The binder, an antibody Fv, covered an arginine-rich surface made of helices, a short loop and the neighbouring strands on an XRE family transcriptional regulator from Parafrankia sp. EUN1f. Every structure and binding effect described here was computed rather than measured.

Target sequence: MMAVMASTTVRVDGTEIRRRRIWLRYPQREMAAKIGMDQGYLSRLECGRRDRVSVQMLARIEAHLGRLDEPASTPRPSIPVESS

Starting Fv: VH: EVHLVESGGALVKPGGSLKLSCAASGFTLSNRMLSWVRQTPDKRLEWVATIIDDEGLIYYPDSVKGQFTISRDNAKNTLYLQMSSLKSEDTAMYYCSIRKSVSEVYWGQGTSVTVSS VL: DVLMTQTPLSLPVSLGDQASISCKSSQSLLESDGDNYLEWYLQKPGQSPKLLVYKASNRASGVPDRFSGSGSGTDFTLKISRVEAEDLGTYYCFQDVNDPGAFGGGTKLEIK

Backbone model:
């Protein structure tokens, strides 16, 4: 039974999620499985096709990637973001 | 500015093959949601292929599964559609589409494919 | 596959009329994030489709406020409060909540 009842959602920076996951060499399929997220949804989140997750899901993401509203504990090169 | 230019459309006989290209400028394709959408002569729009990201998540509708192959070359900033075993119902204008965000999507002007004896 | 059903297929109007276009999905478009991911596109003659509305009710940049999207779950509506000549063309709804992504069959907005 999967019941993500009407819980609070928050906007997340999918580019930052992608950057940290790639920096950690964390395969997308494996991370999606560990946090209980559909890989297609994680992929859409990272490429900007989706931009919100539940508070519970954010906590699971941050358990793997660190807090997204704070800089990484050591400086890392920023992954260039694409823009028009 | 972002430009998408499709090319490779042609008149082909049934059973033939064709490879379409979509060259992007002003925007890098890597790790972006990329799609091919076709518009048949009756003006229906049909999504026919999507790459969601660099991890290789690729989706096709049943109508073209096994017939079309989407791919990209990040070094050339180009999206491709390989089509085989073409049928008259594959006659359409083929558009590439690139998703930047929940509120921004870019389309090219299309390239025309006609499958006729 | 998700079936997207648009009505009407053709919508003749006079300039200044209100227009209303329906899109029904065979499956819910409510995503796990609480938003309905239903988009509306307009294709003017000789042009590629352009995004008008995203997440069911949000107008894309540069889209006039006479366009209004609404609905949730499986039933969605696009309204144009006062049709202008530039609004003529074919309107499509689109979803990619359930793979594969799918368009509605289109609604041609045309002058009576």
């Amino acid at each position: 039974m999967m019941a993500v009842m009407a819980s609070t959602t928050v906007r997340v920076d999918g580019t930052e999620i992608r950057r940290r996951r790639i920096w950690l060499r964390y395969p997308q399929r494996e991370m999606a499985a560990k946090i209980g997220m559909d890989q297609g949804y994680l992929s859409r989140l990272e490429c900007g096709r989706r931009d919100r997750v539940s508070v519970q899901m954010l906590a699971r993401i941050e358990a793997h990637l660190g807090r997204l509203d704070e800089p990484a504990s050591t400086p890392r090169p920023s992954i260039p973001v694409e823009s028009s | 500015e972002v430009h998408l230019v499709e090319s490779g459309g042609a008149l082909v006989k049934p059973g033939g093959s064709l490879k379409l290209s979509c060259a992007a400028s002003g925007f890098t394709l890597s790790n972006r949601m990329l799609s091919w959408v076709r518009q048949t002569p009756d003006k229906r729009l049909e999504w026919v292929a999507t790459i969601i990201d660099d991890e290789g998540l690729i989706y096709y509708p049943d109508s073209v599964k096994g017939q079309f192959t989407i791919s990209r070359d990040n070094a050339k900033n180009t999206l491709y559609l390989q089509m085989s075993s073409l049928k008259s119902e594959d006659t359409a204008m083929y558009y590439c589409s690139i998703r930047k965000s929940v509120s921004e999507v870019y389309w090219g002007q299309g390239t025309s494919v006609t499958v006729s004896s | 596959d998700v079936l997207m059903t648009q009505t009407p297929l053709s919508l003749p109007v006079s300039l200044g009329d209100q227009a209303s276009i329906s899109c029904k999905s065979s499956q819910s478009l409510l995503e796990s994030d609480g938003d309905n991911y239903l988009e509306w596109y307009l294709q003017k003659p000789g042009q590629s489709p352009k995004l008008l509305v995203y997440k069911a009710s949000n107008r894309a940049s540069g889209v006039p406020d006479r366009f209004s999207g609404s609905g949730s779950g499986t039933d969605f509506t696009l309204k144009i409060s006062r049709v202008e000549a530039e609004d003529l063309g074919t309107y499509y709804c689109f979803q990619d909540v359930n793979d594969p992504g799918a368009f509605g069959g289109g609604t041609k907005l045309e002058i009576k």

Numbering is sequential along each chain; binder residues are marked VH or VL, and unmarked residues are the target's. VH lay against the helices and reached the G48–D51 loop, while VL gathered around R49 and R50. Each design was compared with the parent sequence, meaning the best one up to that point.

The first design was VH R32→K/L57→N. VH R32 had only grazed C47, and VH L57, in CDR-H2, had packed against Q39. The variant showed improved predicted binding and became the parent sequence. The lysine remained peripheral, but the asparagine hydrogen-bonded to Q28 and S43, and VH E55 gained a salt bridge to R18. A small amide probably suited this polar patch better than leucine, though neither swap was tested alone.

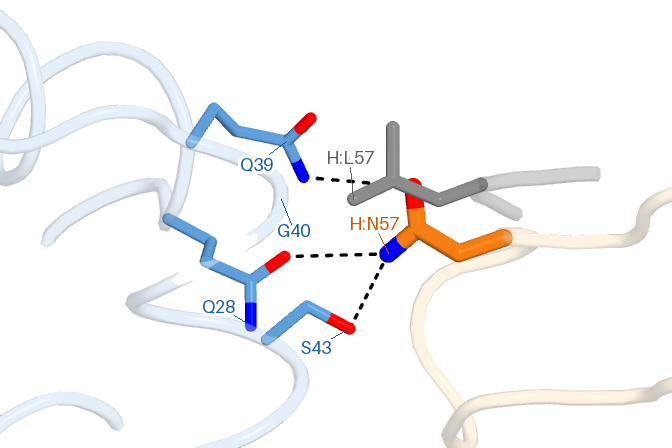
VH L57→N beside Q28, Q39 and S43, with the old side chain in gray, the new one in orange and target residues in blue. Throughout, dashed lines are the polar contacts of just the one model drawn; only those that persist from model to model count as bonds in the text.

VL D96→K reversed a CDR-L3 charge that formed salt bridges with R49 and R50. With this swap, the binder was predicted to bind far less tightly. No reliable pose emerged, presumably because the lysine faced arginines that would repel it.

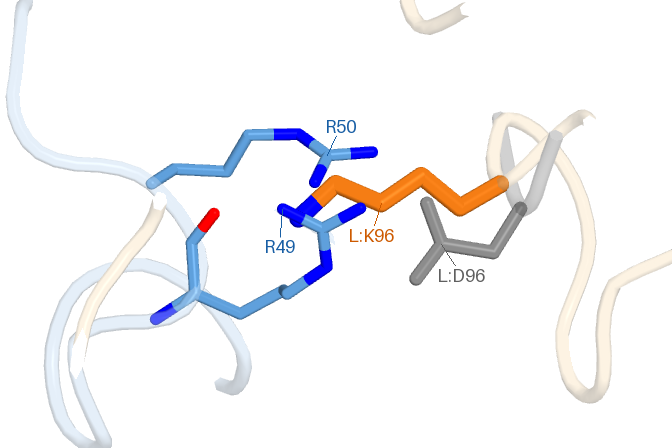
VL D96→K laid onto the parent's pose, with R49 and R50.

In VH M33→E/VL K55→Y, the methionine had rested on R49 and the lysine had paired with D51. The change seemed to hurt predicted binding. The glutamate kept contact with R49 and bridged to R44, but the tyrosine hardly reached the loop, and VH N57 lost its bond to S43. The new ion pair apparently did not cover those losses.

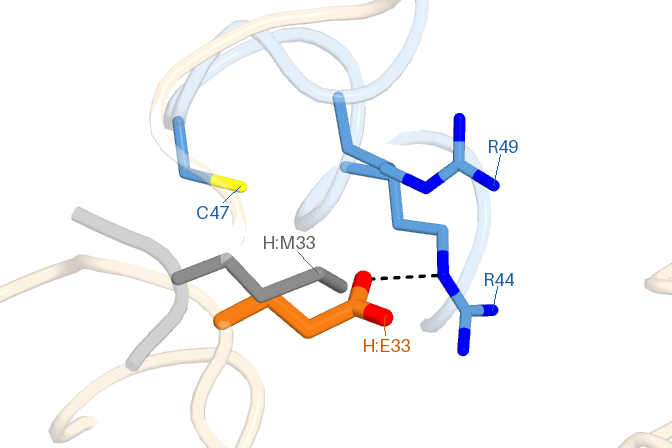
VH M33→E with R44, C47 and R49.

VL Y37→L removed a CDR-L1 ring that lay against R50. Relative to the parent sequence, it greatly weakened the modelled association. Leucine still touched R50, but VL D96 lost its salt bridge to that arginine. The tyrosine may have held R50 in position, offering a flat face that leucine lacks.

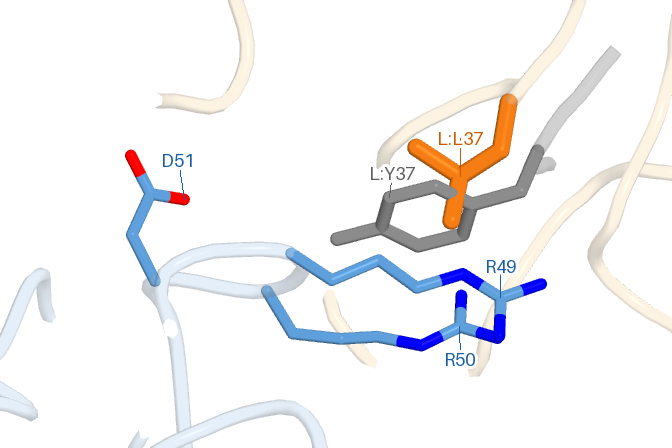
VL Y37→L with R49, R50 and D51.

VH M33→E/V102→K changed the methionine on R49 and a CDR-H3 valine that packed against R50 and D51 while bonding backbone to backbone with G48. This pair fell far short of the parent in the prediction. Salt bridges formed from the glutamate to R49 and from the lysine to D51, but the lysine sat near the positive R11, and the valine's packing and backbone bond were gone. That close fit was probably worth more than the added charges.

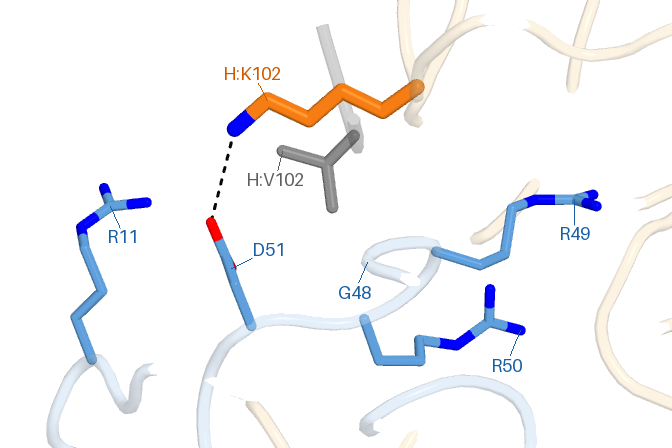
VH V102→K with R11 and the G48–D51 loop.

VL D33→E/Y37→R lengthened an aspartate that hydrogen-bonded to Y41 and leaned on R52, and replaced the tyrosine on R50. The variant showed sharply reduced predicted binding. It gave no trustworthy pose; an arginine facing R50 is a plausible cause, although the longer acid may also have fitted badly.

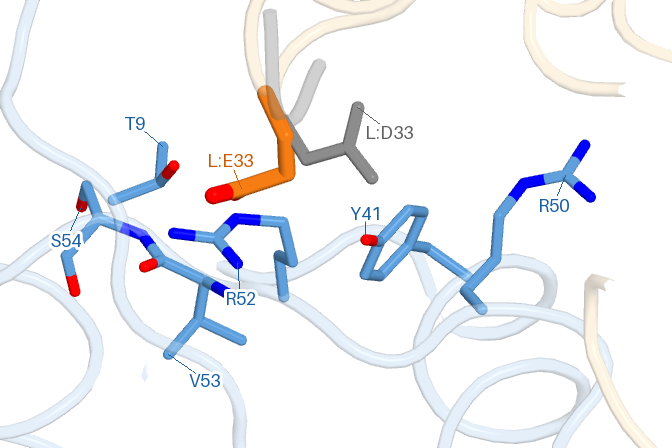
VL D33→E laid onto the parent's pose, near Y41, R50 and R52.

VH N31→D/VL Y37→W altered an asparagine resting on R18 and, again, the ring on R50. With these swaps, the modelled binder appeared to bind much less tightly. No dependable pose was found. An acid near R18 looks reasonable, so I suspect the bulk of tryptophan, but the pair cannot settle that.

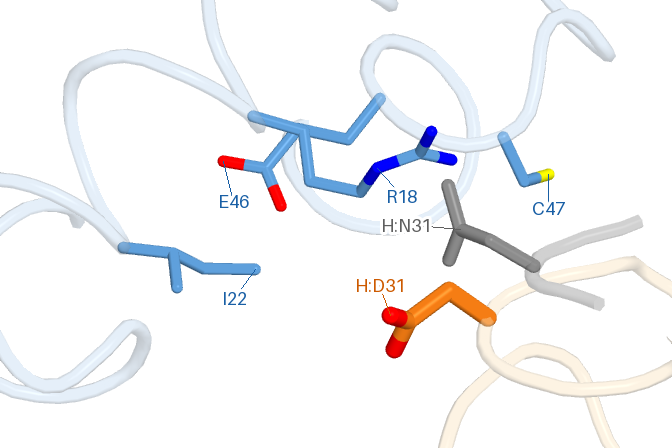
VH N31→D near R18, E46 and C47.

VH V102→H/VL D33→Y put rings in place of the valine against the loop and the aspartate bonded to Y41. The change seemed to hurt predicted binding badly. The complex could not be placed with confidence, and either larger side chain might have crowded its site.

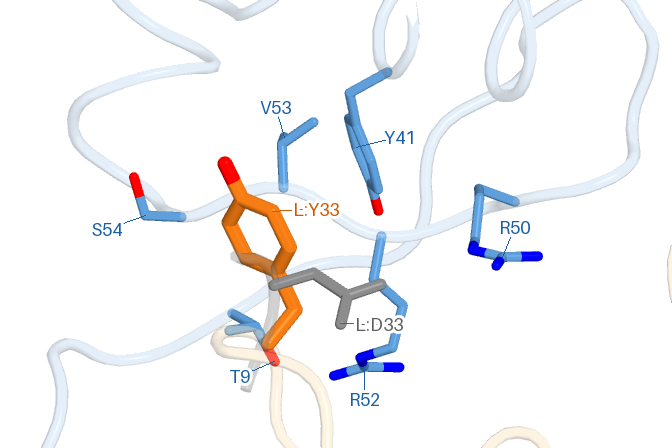
VL D33→Y near Y41, R50 and R52.

VH S101→W/VL Y37→K replaced a serine that just brushed G48, along with the tyrosine on R50. Relative to the parent sequence, it weakened the computed association. The pose shifted: tryptophan packed on G48 and D51, lysine lay against the like-charged R50, and VH I52 left S43 and R44. The drop was smaller than with leucine alone at VL 37, so the tryptophan may have compensated in part.

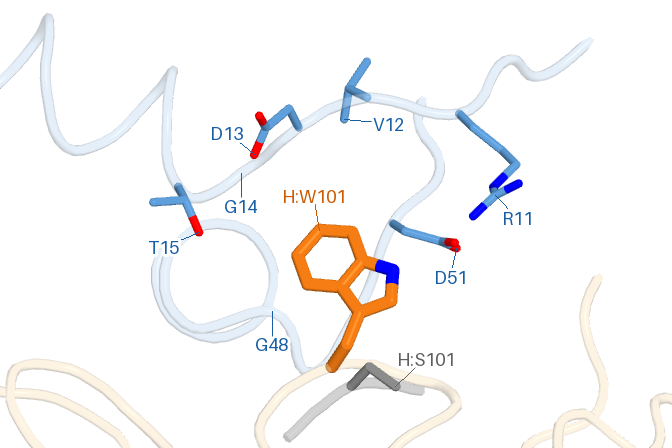
VH S101→W near G48, D51 and the stretch from R11 to T15.

VH D54→R/VL D35→P removed aspartates lying at the fringes of R18 and R52, respectively. The design was predicted to underperform the parent. The arginine found no stable partner, the proline stayed marginal, and VH E55 lost its bridge to R18. Even peripheral acids may have helped against so positive a surface.

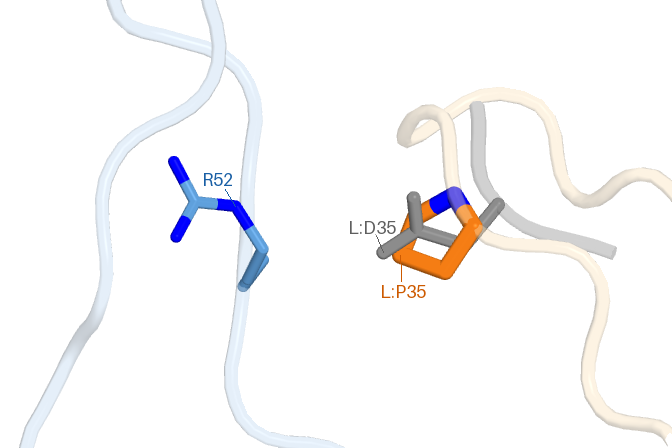
VL D35→P beside R52.

VL S32→N changed a serine in glancing contact with Y41. The variant showed reduced predicted binding. The asparagine made no lasting contact, and so small a difference does not readily explain the drop.

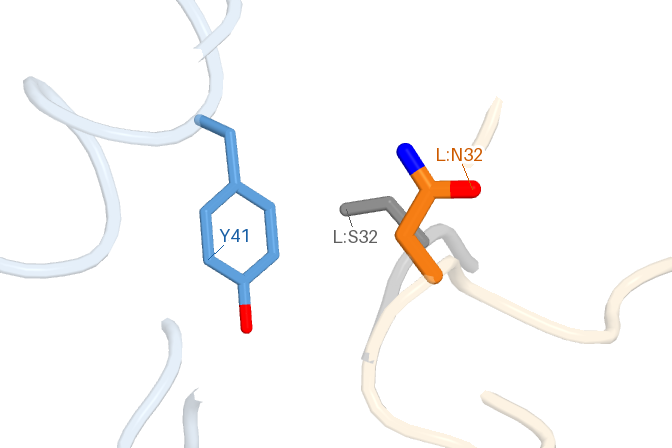
VL S32→N beside Y41.

VL G101→F added a ring at a CDR-L3 position that had no consistent contact with the target. With it, the binder was predicted to bind more tightly, and the swap was carried forward. Phenylalanine only skimmed R44, while VL D99 lost its salt bridge there. The contacts do not account for the gain; perhaps the ring steadied CDR-L3.

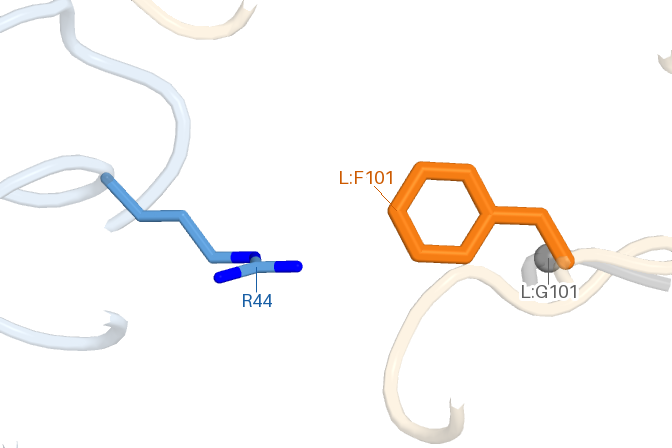
VL G101→F beside R44.

VL D96→N/F101→W neutralized the aspartate paired with R49 and R50 and enlarged the new ring near R44. The change seemed very damaging to predicted binding. No credible pose remained. Together with the earlier lysine, this suggested that VL 96 needed its negative charge, though tryptophan could share the blame.

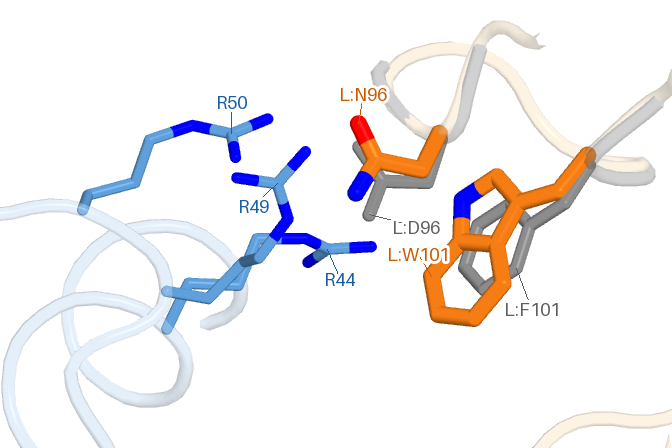
VL D96→N/F101→W laid onto the parent's pose, with R44, R49 and R50.

VL E31→L/K55→R replaced a glutamate that bridged to R50 beside Y41, and the lysine paired with D51. Relative to the parent sequence, it severely weakened the predicted association. The pose was again uncertain. Since arginine kept the lysine's charge, losing an acidic partner of R50 was the likelier cause.

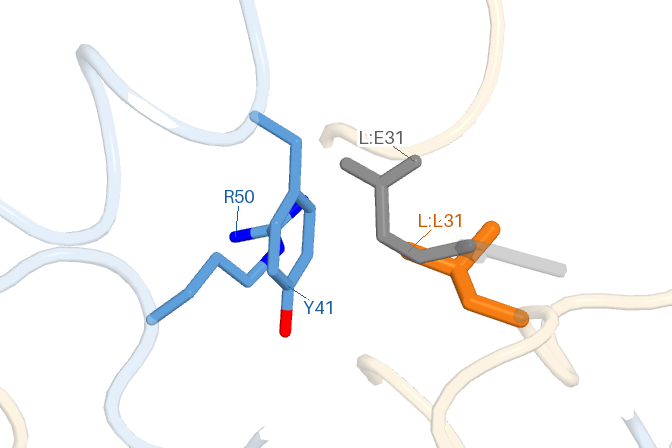
VL E31→L with Y41 and R50.

VL P100→D changed a proline with no persistent target contact. In the prediction it roughly matched the parent, and it was not kept. The aspartate also stayed clear of the target, and although VL D99 regained its bridge to R44, this brought no evident benefit.

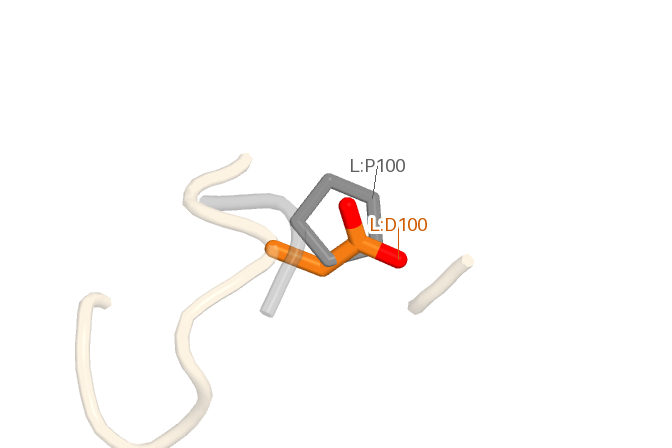
VL P100→D, with no target residue close enough to draw.

VH R99→L/VL S32→D removed a CDR-H3 arginine that packed on R49 despite their shared charge, and the serine near Y41. The variant showed reduced predicted binding. Leucine packed on C47, G48 and R49, while the aspartate made no stable contact. Asparagine alone at VL 32 had also been unfavourable, so losing the serine may have masked any benefit from the leucine.

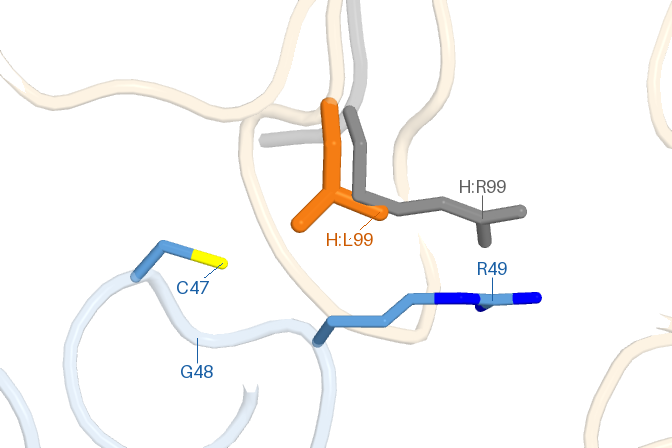
VH R99→L with C47, G48 and R49.

VH L34→M/V105→A changed residues in CDR-H1 and CDR-H3, neither in regular contact with the target. With these swaps, the modelled binder appeared to bind more tightly, and both were kept. Neither new side chain engaged the target; VH N57 settled against S43, and VL K55 lost its bridge to D51. Any benefit was probably indirect, through the way these loops were supported.

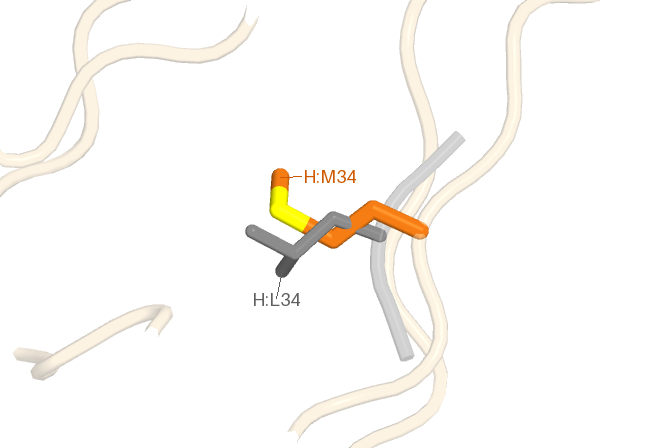
VH L34→M, with no target residue close enough to draw.

That design was the best overall, carrying VH R32→K/L34→M/L57→N/V105→A and VL G101→F. It had a confidently modelled interface and was predicted to bind far better than the starting Fv.

Final Fv: VH: EVHLVESGGALVKPGGSLKLSCAASGFTLSNKMMSWVRQTPDKRLEWVATIIDDEGNIYYPDSVKGQFTISRDNAKNTLYLQMSSLKSEDTAMYYCSIRKSVSEAYWGQGTSVTVSS VL: DVLMTQTPLSLPVSLGDQASISCKSSQSLLESDGDNYLEWYLQKPGQSPKLLVYKASNRASGVPDRFSGSGSGTDFTLKISRVEAEDLGTYYCFQDVNDPFAFGGGTKLEIK

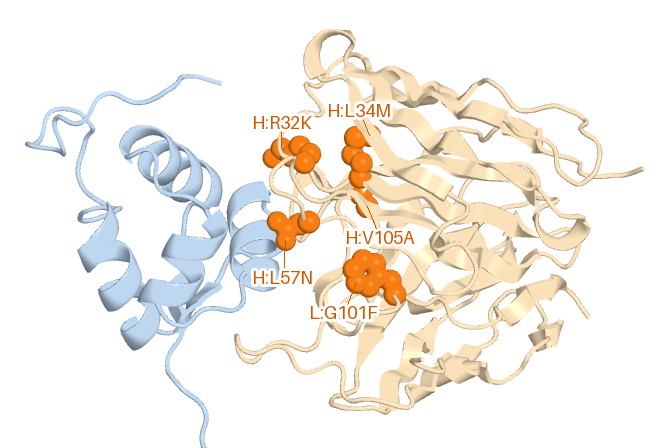
The final complex, with the target in pale blue, the binder in pale orange and side chains that differ from the start as orange spheres.

On this target, the predictions favoured acids around R49 and R50, supplied by VL D96, E31 and the untested E39, with tyrosine at VL 37 against R50. Single swaps supported VL D96 and Y37 most directly. Paired swaps argued more loosely for keeping compact VH V102 against the loop, VH M33 on R49 and VL D33 bonded to Y41. Along the helices, the best model used short polar side chains, VH D53 and N57, for Q28 and S43, with VH I52 packing nearby and VH E55 pairing with R18 and R21.

At the margins, the predictions preferred serine at VL 32, phenylalanine at VL 101 and the combination of VH M34 and A105, for reasons the contacts left unclear. They disfavoured designs that put new positive charge near the arginines, bulkier residues in the close-fitting sites, or an extra salt bridge in place of existing packing and hydrogen bonds.